# Side-chain swaps in a minibinder against bacterial Archease

Target, bacterial Archease (possibly a single domain of it): MKRNYEIINHTADLGLRVFGETREELFANAAAAMFAQITDLEQIRPHLHRSLEVEAPDREELLVRFLSELLYLFTSGALLPGKFKIKRMDDRYLEAEVWGEKFSASLPQLKTEIKAVTYHNLKIDHDETGWKAEVIFDV

Starting minibinder, 85 residues: SNNYPIPVRQAIFRLKWLLRILIYLARQLKKAIEEGASEEKKLEIIGEMIAVVEEMAKTIAYLLANGVSAEEIEQILKDIVKEMQ

Co-folded model of the target and the binder:
């Protein structure tokens, strides 16, 4: 089975290498990979829905802003995200759909706290094998 | 970063998470009062707050039993309150 992400070792931080066949899938897979570090995504039911729009000067900044907005949904208490779809995008703009559930004292099973999405060594590449991104998180 | 064993680090994360939920619920209760929501709606929110407080108490007890000082727990909670202002 082809993996959508893998963990890359970093000193005091968490690094992820994320893959997608399209740019849209890369961004959705990055979101899923980030929340898979925070909690068990399989336990999150898609009971609530949010749309969001993100603008940025380039696709690297767009990825950081997208992931940061999602992290804010979690940290503000608004939503526990579990499923992600990019509705439309280019390198400077995206519109996304997010599904998840209301916070509960008994759920979710919490794993790694992510404090921030960073720009450190951030890169997005596209070649014959598909799209790839490397993102480092402050944990 | 954090030098605690993984279960203790996860419990710290859980405590932070529970406080964020409690603050969110308190804001929802304030909004419900301002909007004239039913007594049933307000009791539902209060019930959720009670469940969160119970889980916070258990998590704090676990942390104290596992080497996290009361002073550190206090600072953790203060930091969350400040962040969410």
């Amino acid at each position: 089975m082809k993996r959508n992400y893998e963990i890359i070792n970093h000193t005091a931080d968490l690094g992820l290498r994320v893959f997608g066949e399209t740019r849209e899938e890369l961004f959705a897979n990055a979101a899923a990979a980030m929340f898979a570090q925070i909690t068990d995504l399989e336990q999150i039911r898609p009971h609530l829905h949010r749309s969001l729009e993100v603008e940025a000067p380039d696709r690297e900044e767009l990825l950081v802003r997208f992931l940061s907005e999602l992290l804010y949904l979690f940290t503000s208490g608004a939503l526990l995200p579990g499923k992600f779809k990019i509705k439309r995008m280019d390198d400077r703009y995206l519109e996304a759909e997010v599904w998840g559930e209301k916070f509960s004292a008994s759920l979710p099973q919490l794993k790694t706290e992510i404090k921030a999405v960073t720009y450190h060594n951030l890169k997005i590449d596209h070649d014959e094998t598909g799209w790839k991104a490397e993102v480092i998180f402050d944990v | 970063s954090n030098n605690y064993p993984i279960p203790v680090r996860q419990a710290i994360f859980r405590l932070k998470w529970l406080l964020r939920i409690l603050i969110y619920l308190a804001r929802q209760l304030k909004k419900a009062i301002e909007e004239g929501a039913s007594e049933e709606k307000k009791l539902e929110i209060i019930g959720e707050m009670i469940a969160v407080v119970e889980e916070m108490a258990k998590t704090i007890a676990y942390l104290l039993a596992n080497g996290v000082s009361a002073e550190e727990i206090e600072q953790i909670l203060k930091d969350i309150v400040k962040e969410m202002q």

The site combined the target's helical residues I38 and F74 to S76 with loop residues around G77 and from K102 to E113. Its F74, F103, L107 and L110 offered a hydrophobic surface, flanked by charges at K102 and E113. The binder laid helix 1 across this patch, with helix 2 alongside.

Structures and outcomes alike came from a computer model's assessment of the interface, and nothing was measured in a lab. Every swap was made in the binder, and each mutant was built on the running best and compared with it.

## 1. K16F and M84F

Binder K16, in helix 1, formed a salt bridge with target E113, while M84 in helix 3 grazed target T75 and S76. The mutant ranked far lower than the start and could not be placed reliably. Losing the charge pair was a plausible cause, though the swaps were not separated.

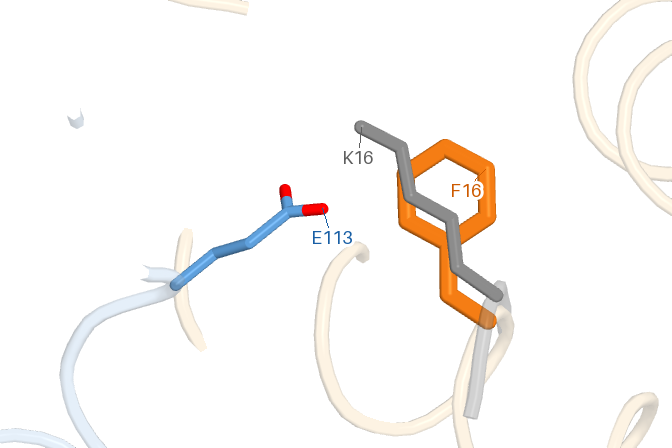
K16F beside target E113, with the old side chain in gray, the new one in orange and the target in blue. Here and below, any dashes link polar atoms that lie close in one sampled model; a bond that most other predictions lack is treated as absent in the text.

## 2. K16E and E48M

Both old residues made salt bridges, K16 to target E113 and E48, in helix 2, to target K102. Predicted affinity fell sharply, and no dependable pose emerged. Both bridges were given up, and a glutamate at 16 may also have repelled target E113.

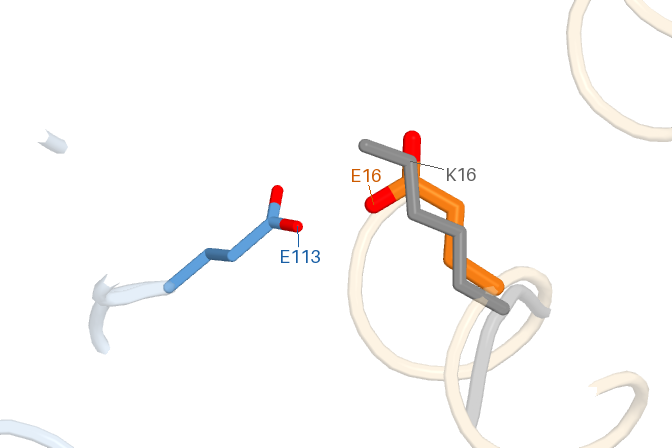
K16E next to target E113.

## 3. F13E and K16A

F13 in helix 1 nestled among target I38, F74 and L110 to E113, while K16 paired with target E113. This mutant ranked much lower, its placement uncertain. Putting a carboxylate into a largely greasy pocket and removing a salt bridge could each have hurt.

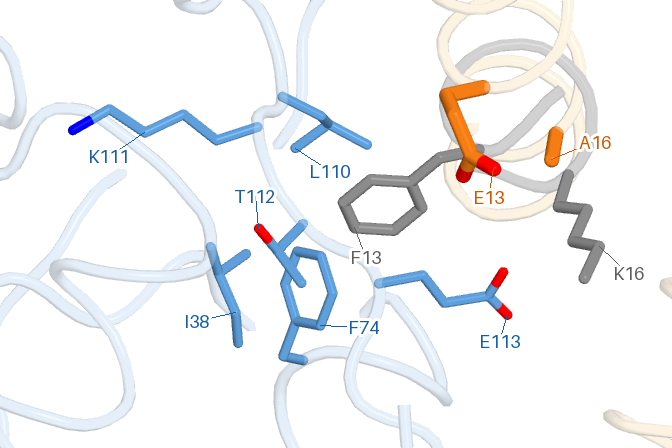
F13E and K16A with target I38, F74 and L110 to E113.

## 4. E55Q and M84F

E55 in helix 2 rested against target A105, and M84 brushed target T75 and S76. The ranking was essentially unchanged, so the start remained the running best. Q55 kept its predecessor's contact, and F84 only skimmed target T75. That tolerance pointed to K16F as the likelier problem in mutant 1.

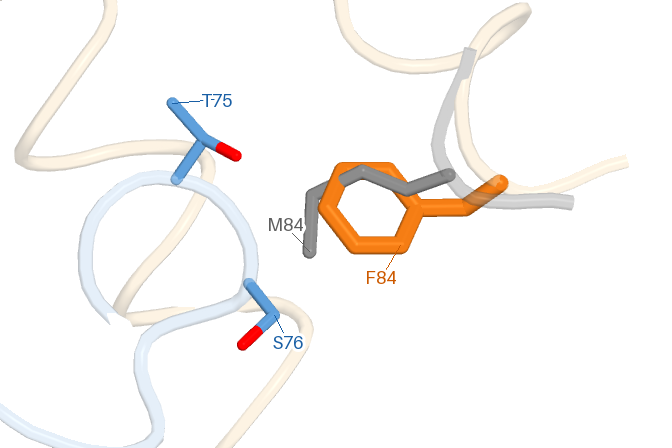
M84F near target T75 and S76.

## 5. F13M

This swap changed only the ring seated between target I38, F74 and L110. Predicted affinity dropped steeply, leaving no trustworthy pose. Methionine is hydrophobic but flexible, which suggested that the pocket needed phenylalanine's flat shape as well as its nonpolar character.

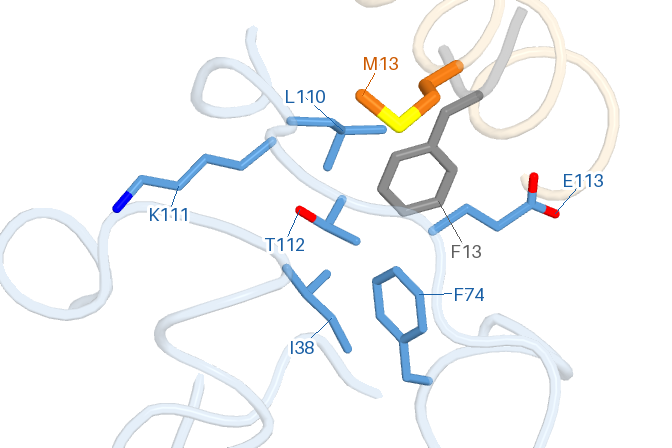
F13M among target I38, F74 and L110 to E113.

## 6. S1T

S1, in the loop at the binder's N-terminus, had no consistent contact with the target. The mutant ranked about level and was not kept. Threonine found no lasting partner either, as might be expected away from the interface.

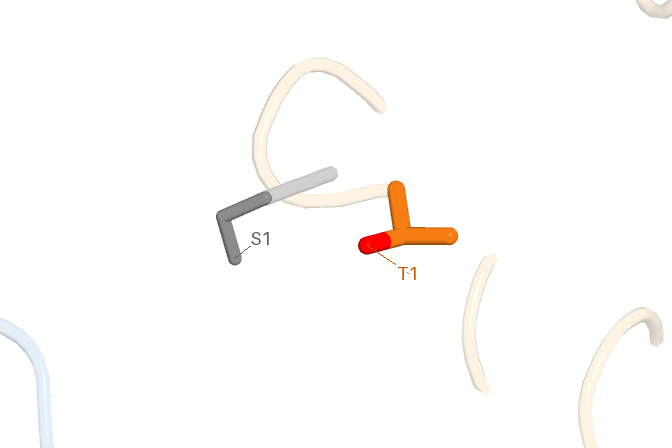
S1T, with the old binder laid onto the new pose and no target residue near enough to draw.

## 7. W17D and R27K

In helix 1, W17 covered target F74, F103, L107 and L110, whereas R27 had no regular partner. The pair ranked far lower, and the model could not settle on a complex. W17D was the stronger suspect, because burying a negative charge against hydrophobic residues is costly.

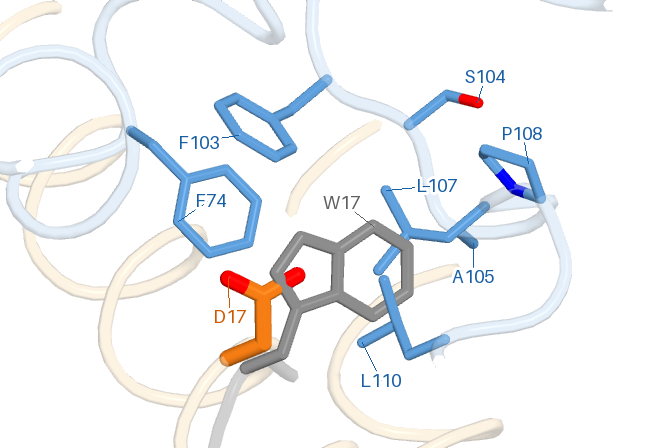
W17D facing target F74, F103, L107 and L110.

## 8. F13Y and Y24G

F13 filled the pocket by target I38 and F74, and Y24, further along helix 1, leaned on target G77. A large fall in predicted affinity followed, with no reliable pose. The added hydroxyl may have fitted the pocket poorly, while glycine removed a side chain and could have loosened the helix.

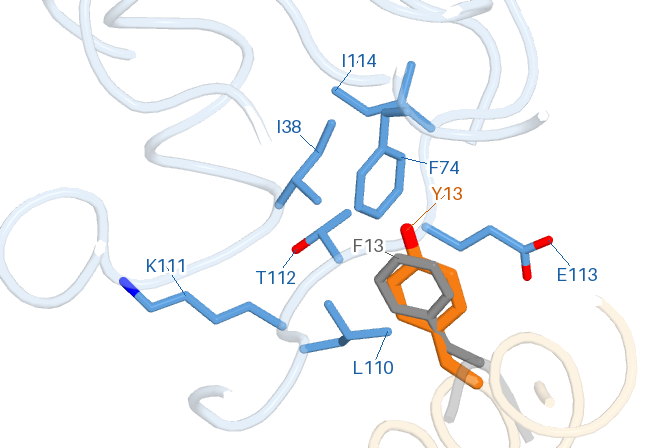
F13Y with target I38, F74 and L110 to I114.

## 9. F13S and Y24N

The same two rings, one in the target's I38/F74 pocket and one against its G77, became small polar groups. The result ranked well below the running best and gave no credible docking. Serine probably left the pocket underfilled, although Y24N may have contributed.

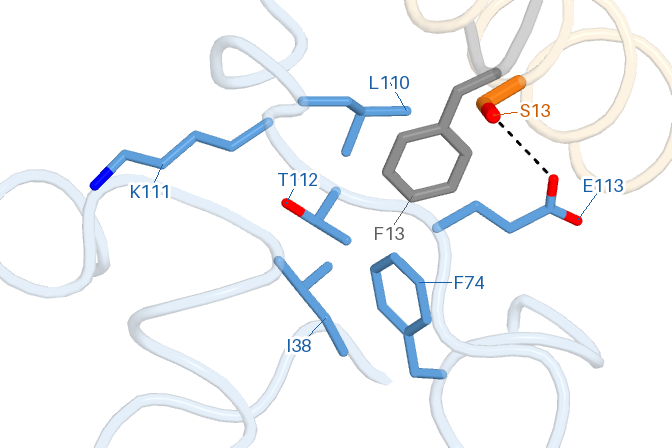
F13S amid target I38, F74 and L110 to E113.

## 10. K16R and A51Y

K16 held the bridge to target E113, and A51 in helix 2 only just reached target A105. Predicted affinity rose, and this mutant became the running best.

R16 kept the bridge, though near the like charge of target K115, and Y51 lay against target F103 and S104. The pose shifted: binder Q10 met target L110, binder R14 met target L107, and binder W17 hydrogen-bonded to the target's F74 backbone. In exchange, binder R14 and R20 lost their hydrogen bonds to the target backbone at A105 and T75, and binder L18 left target A105. The new seating may explain the gain, but neither swap could be credited alone.

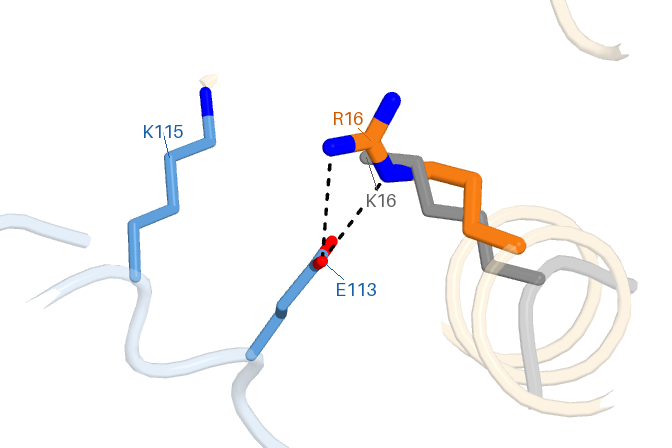
K16R with target E113 and K115.

## 11. E48Q and V52L

In the shifted pose, E48 and V52 of helix 2 both touched target F103. Swapping them sent the ranking far lower. L52 still met target F103, while Q48 merely grazed target K102. Binder R14 and E55 lost hold of target L107, and binder W17 of target L80. The bulkier leucine may have nudged the helices off their seat, or the lost negative charge may have mattered.

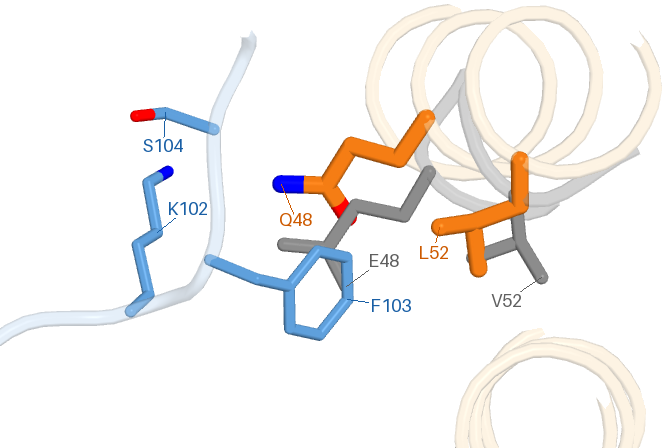
E48Q and V52L beside target K102, F103 and S104.

## 12. W17Q

W17 hydrogen-bonded to the target's F74 backbone and contacted its F74, L80, F103, L107 and L110. The mutant ranked higher and was carried forward as the running best.

Q17 preserved the hydrogen bond and still touched target F74, F103 and L110. Binder Q10 gained a hydrogen bond to target Q109, binder R20 settled onto target T75, and binder Y24 traded target S76 for G77. Binder R16 no longer sat near target K115, and binder E48 left target F103. A slimmer, neutral hydrogen-bond donor apparently let helix 1 sit more comfortably.

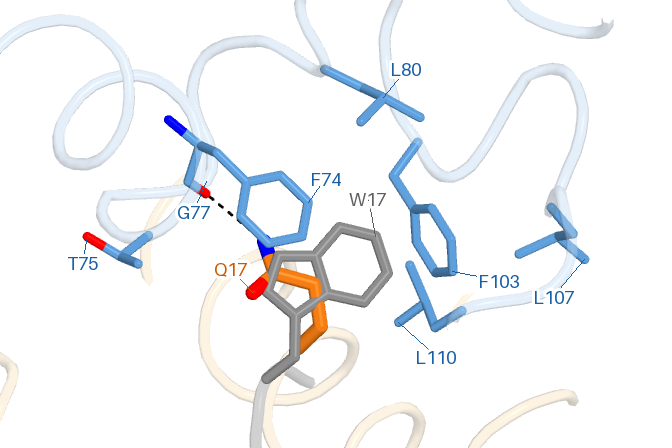
W17Q with target F74, L80, F103, L107 and L110.

## 13. F13I

F13 still contacted target I38, F74 and L110 to E113. With isoleucine there, predicted affinity fell heavily. I13 retained target L110, T112 and E113 but missed I38, F74 and K111, and binder Q10 also came off target K111. The shorter, branched side chain seemed unable to span the pocket.

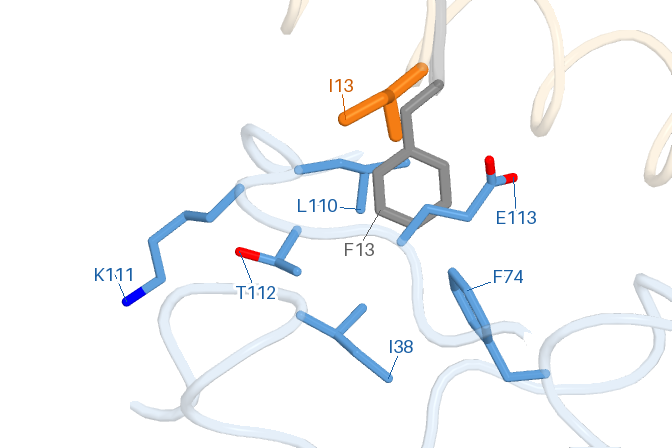
F13I against target I38, F74 and L110 to E113.

## 14. R20L and Y24V

R20 in helix 1 lay on target T75 and now bridged to target E113, while Y24 covered target G77 and A78. The mutant ranked far lower, without a convincing pose. Leucine could not replace the charge and valine probably lacked tyrosine's reach, so either might have been responsible.

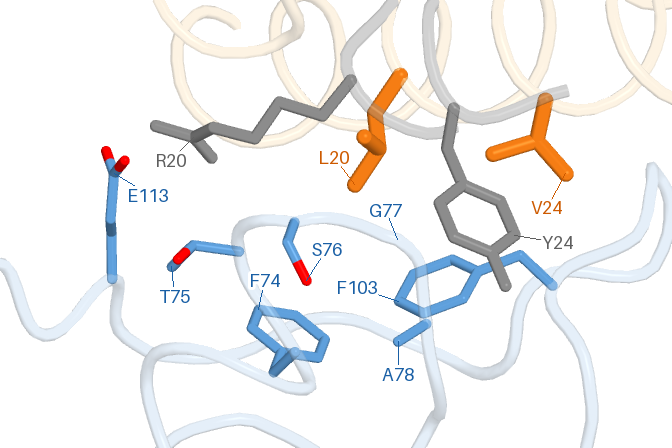
R20L and Y24V near target T75, G77, A78 and E113.

## 15. Q10E and Q17E

Q10 in helix 1 hydrogen-bonded to target Q109 and touched target K111, and Q17 bonded to the target's F74 backbone. Predicted affinity fell a long way. E10 kept both contacts, but E17 lost its hydrogen bond and sat near the negative target E113. Glutamate cannot ordinarily donate to a backbone carbonyl, which made position 17 the likelier cause, in line with the aspartate in mutant 7.

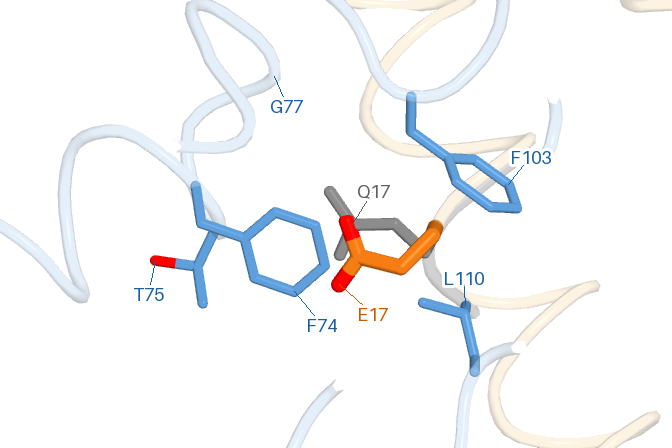
Q17E among target F74, F103 and L110.

## 16. R16K and Y51L

R16 was paired with target E113, and Y51 by now rested on target S104 and L107. This combination ranked higher and took over as the running best.

The restored K16 kept the salt bridge, while L51 only brushed target A105. Elsewhere, binder Q17 and I21 reached target L107, and binder V52 reached target A105. With glutamine at 17, trimming position 51 may have let its neighbors close in, though the two swaps were not tested apart.

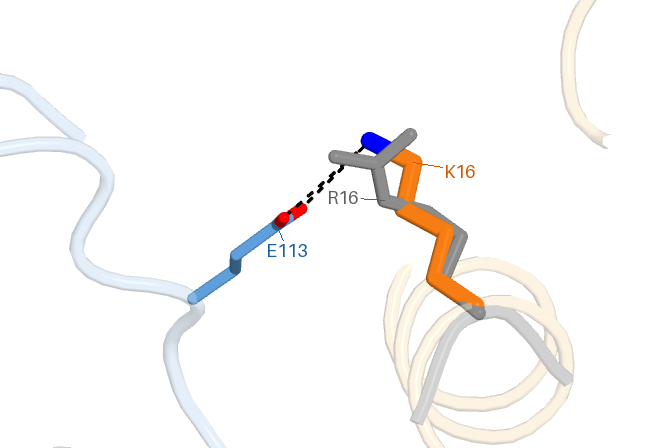
R16K alongside target E113.

## 17. F13R and I21L

F13 occupied the target's I38/F74 pocket, and I21 in helix 1 pressed on target F103 and L107. The ranking dropped a great deal, and the binder's position became uncertain. Arginine probably brought an unwelcome charge into the pocket, and the effect of I21L remained unknown.

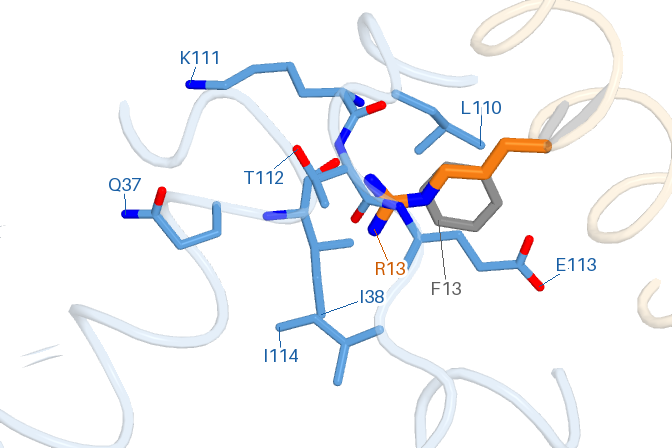
F13R, laid onto the earlier design's pose, with target Q37, I38 and L110 to I114.

## 18. F13G and E48G

F13 sat against target I38, F74 and L110, and E48 was again bridged to target K102. Predicted affinity was much lower, with no well-defined complex. Both side chains were gone, and two glycines may also have destabilized the helices.

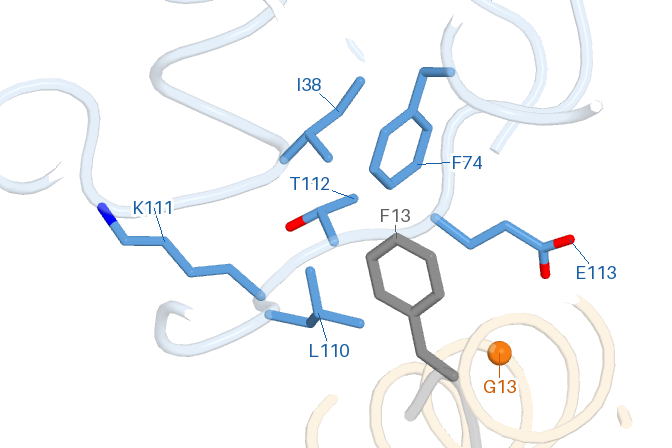
F13G with target I38, F74 and L110 to E113.

## 19. Q10Y and L51M

Q10 bonded to target Q109 and lay along target K111, while L51 lightly touched target A105. The mutant ranked far below the running best. Y10 stayed on target K111 but lost the hydrogen bond, M51 met target A105 more fully, and binder K41 came near the similarly positive target K102. The missing bond and the repulsion may have contributed, but hardly explained so large a drop.

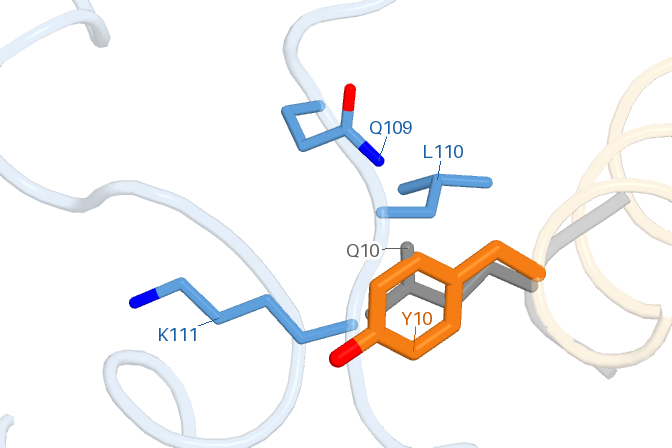
Q10Y beside target Q109, L110 and K111.

## The best design and what the target wants

Mutant 16 was the overall best: SNNYPIPVRQAIFRLKQLLRILIYLARQLKKAIEEGASEEKKLEIIGEMILVVEEMAKTIAYLLANGVSAEEIEQILKDIVKEMQ

It ranked far higher than the start and had a confidently predicted interface. Because position 16 had returned to lysine, its only net swaps were W17Q and A51L.

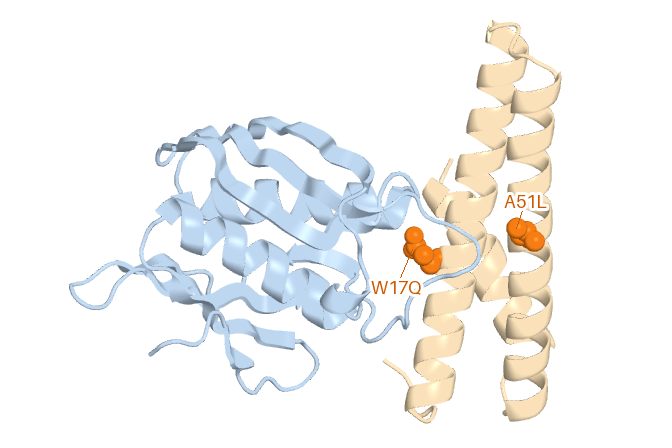
The final complex, with the target in pale blue, the binder in pale orange and the side chains that differ from the start as orange spheres.

The predictions favored an interface carried by binder helix 1, with phenylalanine at 13 filling the pocket formed by target I38, F74 and L110. Every mutant that replaced it fared far worse, including the single swaps to methionine and isoleucine. At 17, they favored a neutral hydrogen-bond donor for the target's F74 backbone, with glutamine ahead of tryptophan.

The remaining preferences rested on paired swaps and were less certain. They pointed to positive side chains at binder 16 and 20 for target E113, glutamine at 10 for target Q109, and tyrosine at 24 over target G77 and A78. On helix 2, the best model paired binder E48 with target K102 and placed the moderately sized binder L51 and V52 near target A105. Binder positions 1, 55 and 84 tolerated the swaps tried, without benefit.

By these predictions, the things to avoid were replacing binder F13, putting an acid at 17, shrinking 24, and removing the partners of the target's Q109, E113 and K102.